Editing a Minibinder Against Holo-[acyl-carrier-protein] Synthase

The target was holo-[acyl-carrier-protein] synthase from Actinomycetes.

Target sequence: MVGLGTDLVEIAGFAEQLHTPGTAFSEVFTSAERRAAQRKAAQSGCVEQHLAARWSVKESFIKAWSAALFGRENPVSAEKLRWQDIEVVADQWGRPSLILHEPLASIVQRSIAEVLGERFPSLVTARRGAPSCVQWHVSMSHDGAYATATVIAEVSGK

Starting binder sequence: NTVRVTQLSSDAGFGKYVVELDFKGKSYKSKVRAWGPPGSSSESFADSFFISREVFASEADYEEAKRLVREAVAEVRRQ

Co-folded model of the target and the binder:
Amino acid sequence: MVGLGTDLVEIAGFAEQLHTPGTAFSEVFTSAERRAAQRKAAQSGCVEQHLAARWSVKESFIKAWSAALFGRENPVSAEKLRWQDIEVVADQWGRPSLILHEPLASIVQRSIAEVLGERFPSLVTARRGAPSCVQWHVSMSHDGAYATATVIAEVSGK
Amino acid sequence: NTVRVTQLSSDAGFGKYVVELDFKGKSYKSKVRAWGPPGSSSESFADSFFISREVFASEADYEEAKRLVREAVAEVRRQ
């Protein structure tokens, strides 16, 4: 484990932001993410809690990535971040996972690999012909007024 | 024009802020994310303060609104 991030989102404040006239906030979600939240809302009656959970995943991802870069600047400024490149997906049982889209996926992988190469140069040398791969583990929940997520960065190129 | 900033959280250089902007007689509310050490060259703010360009009369108004918001958040972060 090379990074851990968590985030907490107040659902009412999230919903207010999402529904403010003139907002661009909904553009942080892919159409697939919005459709998935709508499907869950058919049972819960509330789409905002499902979107808030997915938003907390994206924020937790940023924190987990930043933790993996401890002591180094983030290579992507907040101004240039495309939030849709951090896509939350779920399997048929509702288990969450992440898909990173380009160019973010390559930037993230390269930035973490550089830190690992500096801190653990023998691990890079021992892993002949196979680059380190970062795997992302995701858990998300909502209860009452809040949604939360945890994201873990794991290097599996051992 | 006025900007009011409320800090919701601050966590190891990551900050969440509610921003209330009064600009040319209209009121806007948004959340802003910021990260990087306050006052440093690596400090950055989410480019979308999540208010659409289209609600402003001109590109100049949009850029000025963004500048006012960024400056107000940066000031709170330095405190």

All structures and binding effects described here were computed predictions, not measurements.

The starting binder served as the template, the best design so far. The first mutant changed Ser42 to Asn, at a loop position resting against target Glu73. Carrying this edit, the binder was predicted to attach about as firmly as before. Asn42 added a hydrogen bond to Glu73, perhaps merely replacing one made with water, and the template was unchanged.

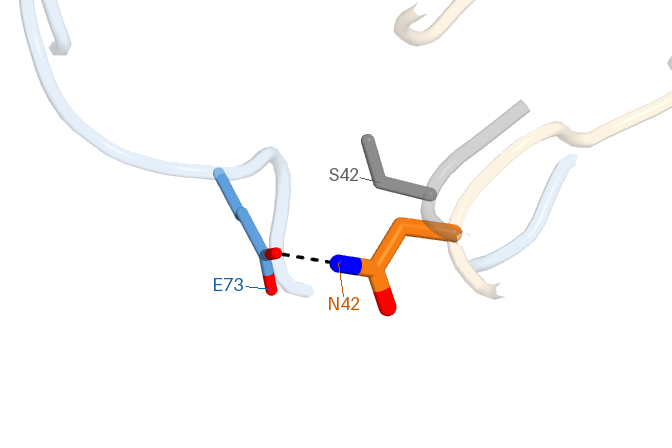
Ser42 to Asn, with the old side chain in gray, the new one in orange and target Glu73 in blue. In every panel, a dashed line is a polar contact in that particular model; the text follows the consensus of the predictions, so the two can differ.

The next mutant changed Phe50 to Pro. This loop residue laid its ring against target Phe25 and Val28, while its backbone hydrogen-bonded to target Thr23 and Ala24. With proline there, the complex was expected to form less readily, so Phe50 stayed. The mutant could not be placed reliably on the target. Proline has neither an aromatic ring nor a backbone NH, so it may have disrupted both kinds of contact.

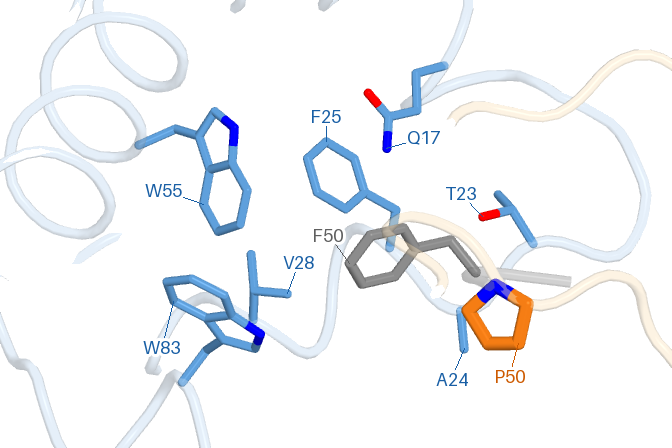
Phe50 to Pro, shown with target residues including Thr23, Ala24, Phe25 and Val28.

Val5 to Ala altered a first-strand residue that had no lasting contact with the target. With this edit in place, the binder roughly matched the template in predicted binding, and Val5 remained. Ala5 also stayed off the interface. Binder Phe49 gained contact with target Val28 as Phe50 lost it, among other small rearrangements that may have offset one another.

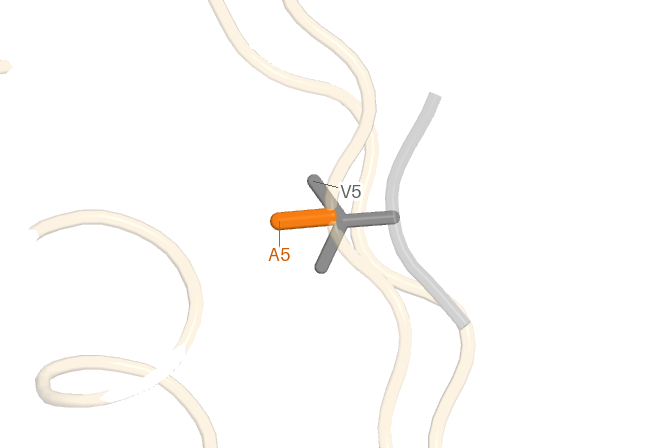
Val5 to Ala, with no target residue near enough to be drawn.

Ser42 to Tyr returned to the loop beside target Glu73. Versus the template, this mutant was modelled as about an equally good binder and was not adopted. The tyrosine leaned on Glu73 as serine had, and a charged partner probably offered little reward for a large ring.

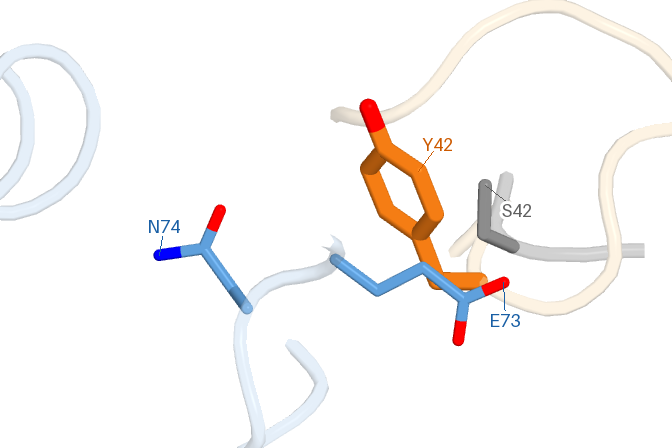
Ser42 to Tyr, beside target Glu73 and Asn74.

Ser42 to Arg put a positive charge at the same contact with target Glu73. The binder was predicted to hold on with much the same firmness, so serine again stayed. Arg42 formed a salt bridge with Glu73, but pairing charges requires shedding water and restraining a long side chain. The similar results for Asn, Tyr and Arg suggested that this contact contributed little.

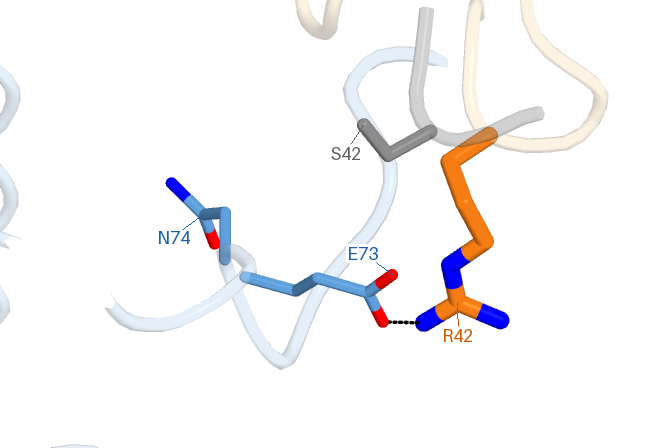
Ser42 to Arg, beside target Glu73 and Asn74.

Phe45 to Arg replaced a loop residue whose backbone hydrogen-bonded to target Glu79. After this edit, the complex was expected to form about as readily, and the template stood. Arg45 lost that bonding and only grazed target Ser77, Ala78 and Glu79, while binder Pro37 came against target Glu73. The phenylalanine ring appeared dispensable.

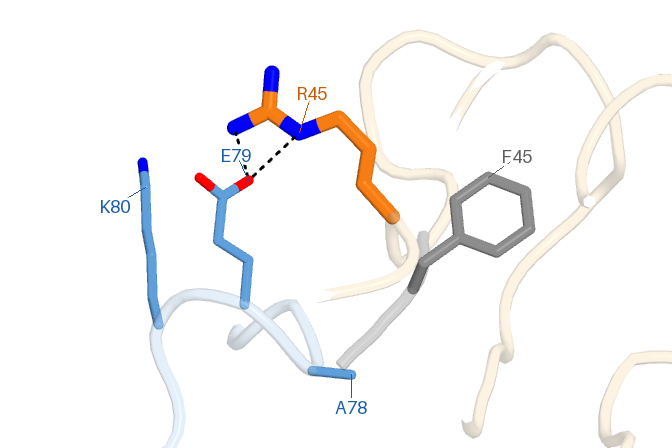
Phe45 to Arg, with target Ala78, Glu79 and Lys80.

Lys31 to Val shortened a third-strand side chain that lay against target Gln17. In the predictions, this binder ran about level with the template, and Lys31 was retained. Val31 kept the Gln17 contact without adding partners, suggesting that the lysine's charge was not needed there.

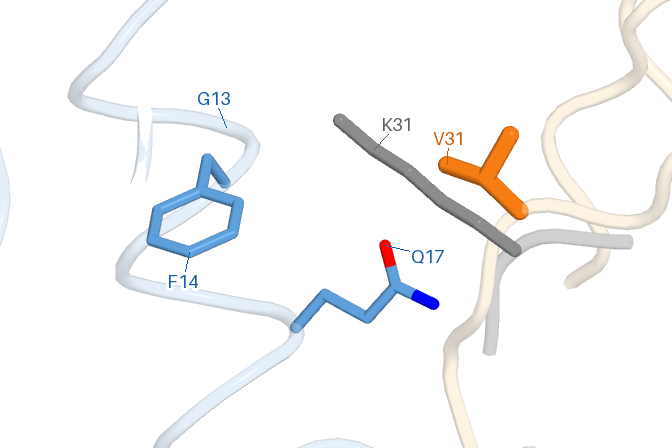
Lys31 to Val, with target Gly13, Phe14 and Gln17.

Ser52 to Asn changed a loop residue that hydrogen-bonded to the backbone of target Gly22 through both its main chain and its side chain. The mutant was predicted to bind about as well as the template and was set aside. Asn52 preserved this bonding and nestled against Gly22, so one small, neutral polar residue apparently stood in for another.

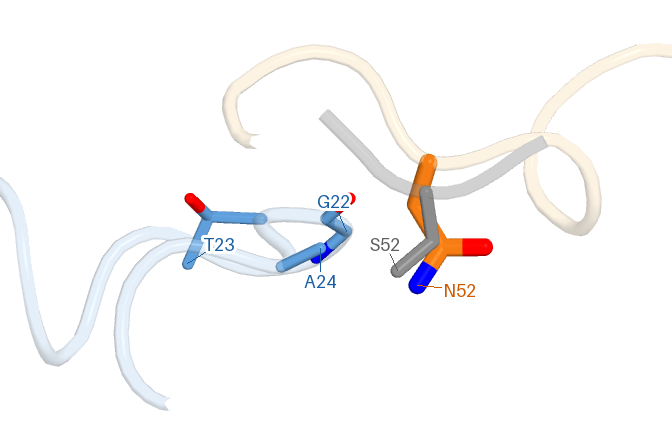
Ser52 to Asn, with target Gly22, Thr23 and Ala24.

Asp47 to Leu removed a negative charge from a loop position that brushed target Ala78 and Glu79. Carrying leucine, the binder was predicted to attach more firmly, and it became the template. Leu47 itself only skimmed Ala78, but the binder shifted on the target. Binder Phe14 met target Glu59, Trp35 met target Leu81, and Ser48 hydrogen-bonded to target Trp83, although losses included the salt bridge from Lys29 to target Glu16. Removing an acid near Glu79 may have eased repulsion and let the loop settle differently.

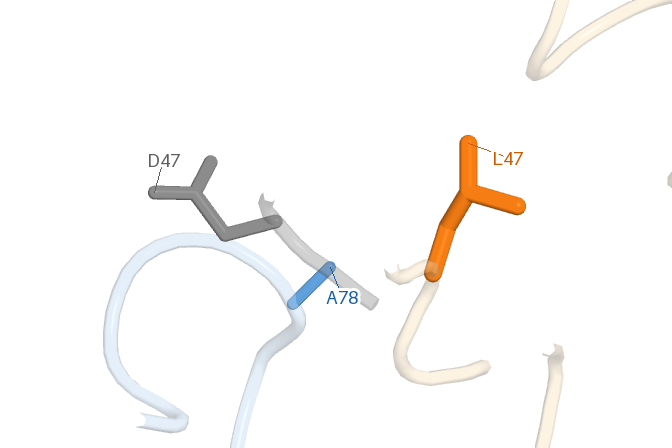
Asp47 to Leu near target Ala78, with the old binder superimposed on the new pose.

The next mutant combined three loop edits: Ala12 to Gln, Trp35 to Tyr and Phe50 to Val. The Ala12 backbone had bonded to target Ser66, and Trp35 had touched target Ile62 and Leu81. Phe50 had by now sat among target Phe25, Val28, Trp55 and Trp83. With these edits, the complex was expected to form less readily, and none was kept. The pose shifted, Gln12 had no stable partner, and Val50 made only glancing contact with target Gln17 and Thr23. Tyr35 remained engaged, touching target Ile62, Ala78 and Trp83 and hydrogen-bonding to Glu59. Loss of the Phe50 contacts was a plausible cause, but the edits' effects could not be separated.

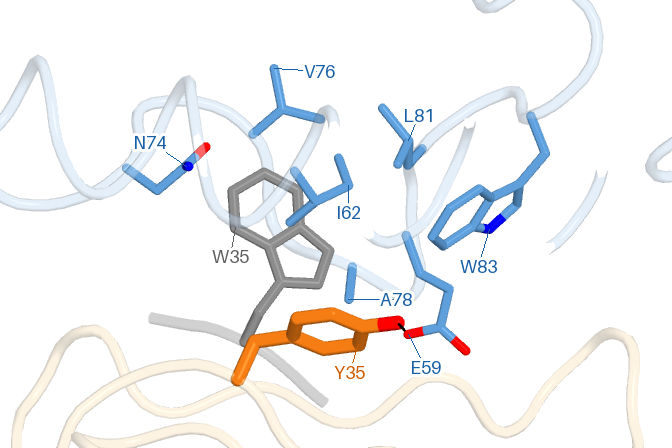
Trp35 to Tyr, with target residues including Glu59, Ile62, Ala78, Leu81 and Trp83.

Ser52 to Glu introduced a charge where the binder's backbone bonded to target Gly22. With this edit in place, the binder fell far below the template in predicted binding and was discarded. Glu52 kept the backbone bond and touched target Ala24, but lay close to target Glu27. The pose shifted, and binder Ser48 lost its hold on target Trp83. Since neutral Asn had been tolerated here, repulsion between the acids was the likely reason.

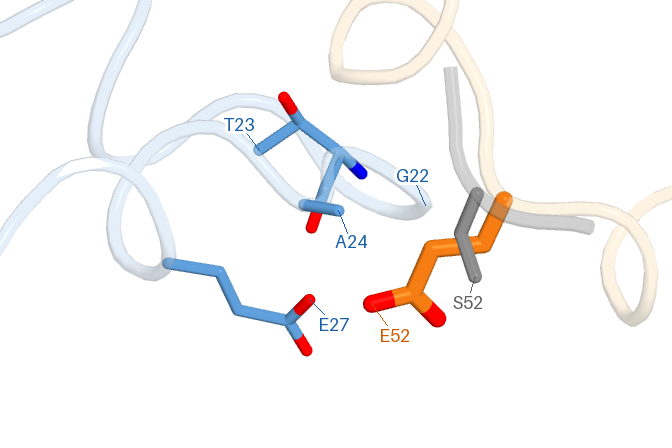
Ser52 to Glu, with target Gly22, Thr23, Ala24 and Glu27.

Arg33 to Leu, Ser40 to Ala and Val55 to Thr were made together. Arg33, on the third strand, had formed a salt bridge with target Glu59. In the loops, Ser40 had no regular partner and Val55 touched target Gly22. Versus the template, this mutant was predicted to be the stronger binder, and all three edits were carried forward. Leu33 fitted against target Trp55, Glu59 and Trp83, while Ala40 stayed free and Thr55 kept the Gly22 contact. Covering the tryptophans may have been worth more than the salt bridge, although no mutant tested Leu33 alone.

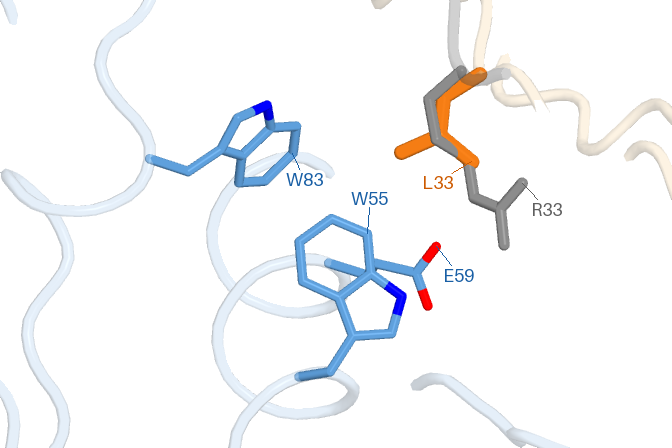
Arg33 to Leu, with target Trp55, Glu59 and Trp83.

Lys31 to Trp enlarged the strand residue that touched target Gln17 and bonded to it through the backbone. The binder was predicted to attach with about equal firmness, leaving the template unchanged. Trp31 kept those contacts and reached target Gly13, Phe14, Phe25 and Trp55. However, binder Lys16 lost its salt bridge to target Asp7 and its hydrogen bond to target Leu8, and Leu33 parted from target Glu59. The gains and losses may have cancelled.

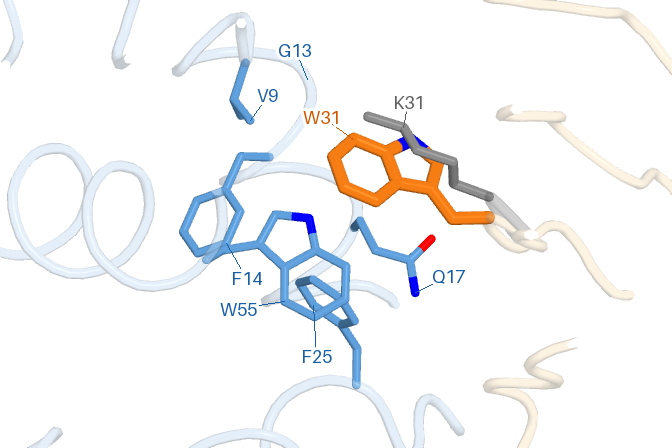
Lys31 to Trp, with target Val9, Gly13, Phe14, Gln17, Phe25 and Trp55.

Lys31 to Trp was then combined with Ser42 to Pro and Phe45 to Lys. In the template, Lys31 still met target Gln17, while neither loop residue had a persistent contact any longer. With all three edits, the complex was expected to form more readily, and this mutant became the template. Trp31 lay against target Phe14, Gln17, Phe25 and Trp55, with the same losses at Lys16 and Leu33. This time, binder Lys29 regained its salt bridge to target Glu16, and Trp35 touched target Ser77 and bonded to the backbone of Val76. Pro42 and Lys45 made no lasting contacts. Because Trp31 alone had been neutral, one or both probably helped indirectly, perhaps by shaping the loop.

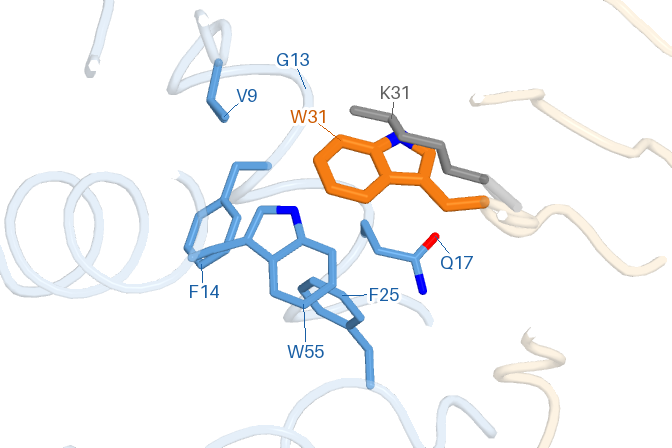
Lys31 to Trp in the combined mutant, with target residues including Phe14, Gln17, Phe25 and Trp55.

Gln7 to Leu changed a first-strand residue with no consistent target contact. With this edit in place, the binder was predicted to outperform the template, which it replaced. Leu7 likewise had no steady partner, and the only new contact was binder Ser48 settling against target Trp83. The contacts did not clearly explain the gain.

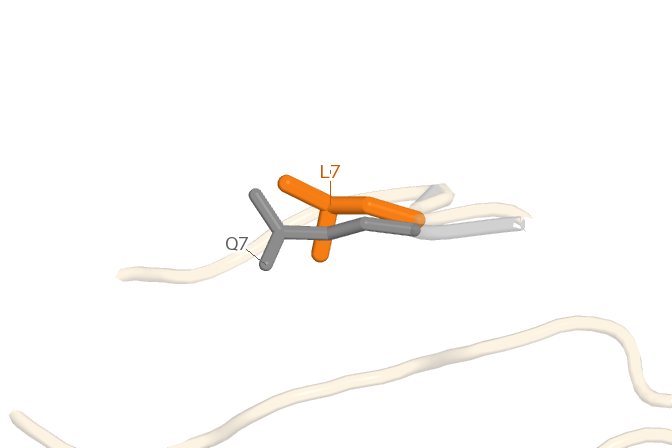
Gln7 to Leu, with no target residue near enough to be drawn.

Phe50 to Tyr added a hydroxyl to the ring seated among target Phe25, Val28 and Trp83. Versus the template, this mutant was modelled as the weaker binder, and Phe50 stayed. Tyr50 hydrogen-bonded to Trp83, but binder Ser48 lost its own bond and contact with that residue, and Leu47 lost a backbone bond to target Glu79. The hydroxyl seemed to gain its partner at the expense of the neighboring loop.

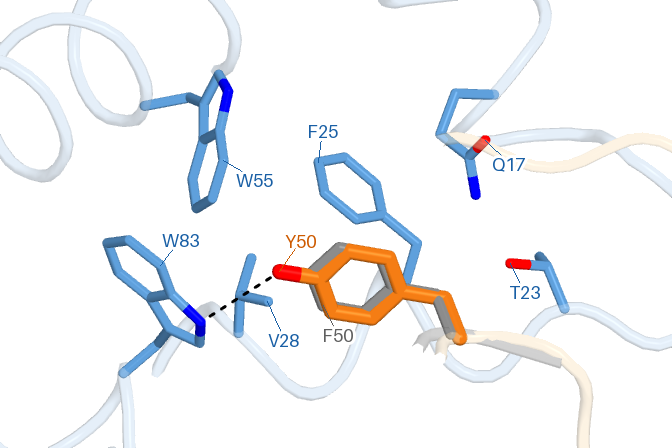
Phe50 to Tyr, with target residues including Phe25, Val28, Trp55 and Trp83.

Ser30 to Thr added a methyl group to a third-strand residue that scarcely reached target Gln17. Carrying threonine, the binder was predicted to attach less firmly, so the edit was dropped. Thr30 hydrogen-bonded to Gln17, and binder Trp31 gained contact with target Gly13. These additions left the decline unexplained.

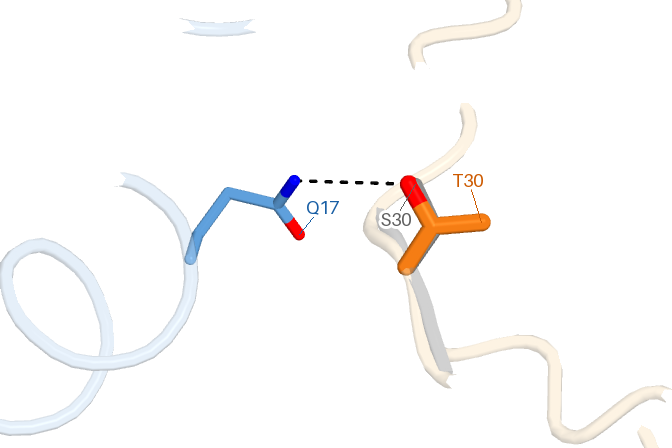
Ser30 to Thr, beside target Gln17.

Another mutant joined Phe14 to Tyr, Trp31 to Met and Trp35 to His. Binder Phe14, on the second strand, had rested on target Glu59, Ile62 and Lys63. Trp31 had covered target Phe14, Gln17, Phe25 and Trp55, and Trp35 had lain among target Ile62, Trp83 and the loop from Asn74 to Leu81. After these edits, the complex was expected to form far less readily, and the template was retained. Tyr14 added a hydrogen bond to Glu59, but Met31 lost target Phe14 and Trp55, and His35 lost target Asn74, Val76 and Ser77. Shrinking both tryptophans probably buried less surface, though no single edit could be blamed.

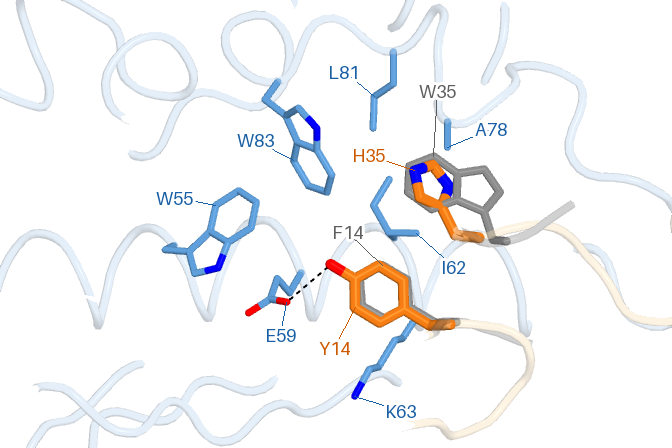
Trp35 to His and Phe14 to Tyr, with target residues including Glu59, Ile62, Lys63, Leu81 and Trp83.

The best design overall carried Gln7 to Leu, Lys31 to Trp, Arg33 to Leu, Ser40 to Ala, Ser42 to Pro, Phe45 to Lys, Asp47 to Leu and Val55 to Thr. It was predicted to bind far better than the starting design, and its interface was modelled with confidence.

Final binder sequence: NTVRVTLLSSDAGFGKYVVELDFKGKSYKSWVLAWGPPGASPESKALSFFISRETFASEADYEEAKRLVREAVAEVRRQ

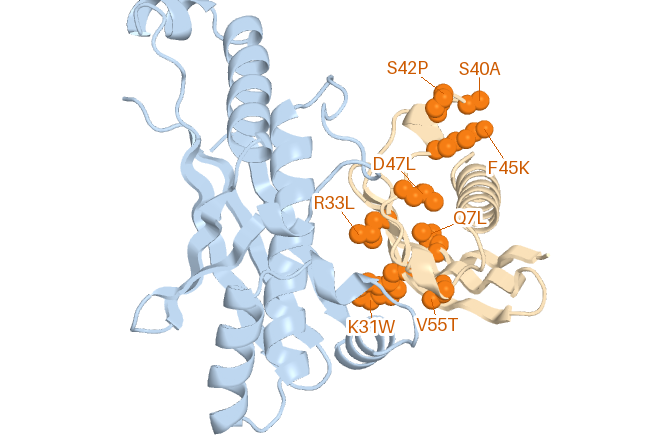
The final complex, with the target in pale blue, the binder in pale orange and side chains that differ from the start as orange spheres.

The predictions favored a binder that covered the target's aromatic and aliphatic residues with nonpolar side chains. Binder Trp31 and Leu33 together spanned target Phe14, Phe25, Trp55 and Trp83, while Trp35 lay against target Ile62 and the nearby loop, although the support for all three came from combined edits. Position 50 favored phenylalanine against target Phe25, Val28 and Trp83, and position 47 favored leucine over aspartate. Around this core, binder Phe14 rested on a target helix, and Asp11, Lys16 and Lys29 paired with target Lys63, Glu59 and Glu16, respectively. The binder's loop supplied backbone hydrogen bonds at positions 47, 48, 50 and 52, along with a bond from the Ser48 hydroxyl to target Trp83.

The predictions disfavored an acid at binder position 52, where small neutral polar residues served, as well as proline or tyrosine at 50, threonine at 30, and the combination that shrank both tryptophans. An added hydrogen bond or salt bridge was not enough on its own to improve predicted binding.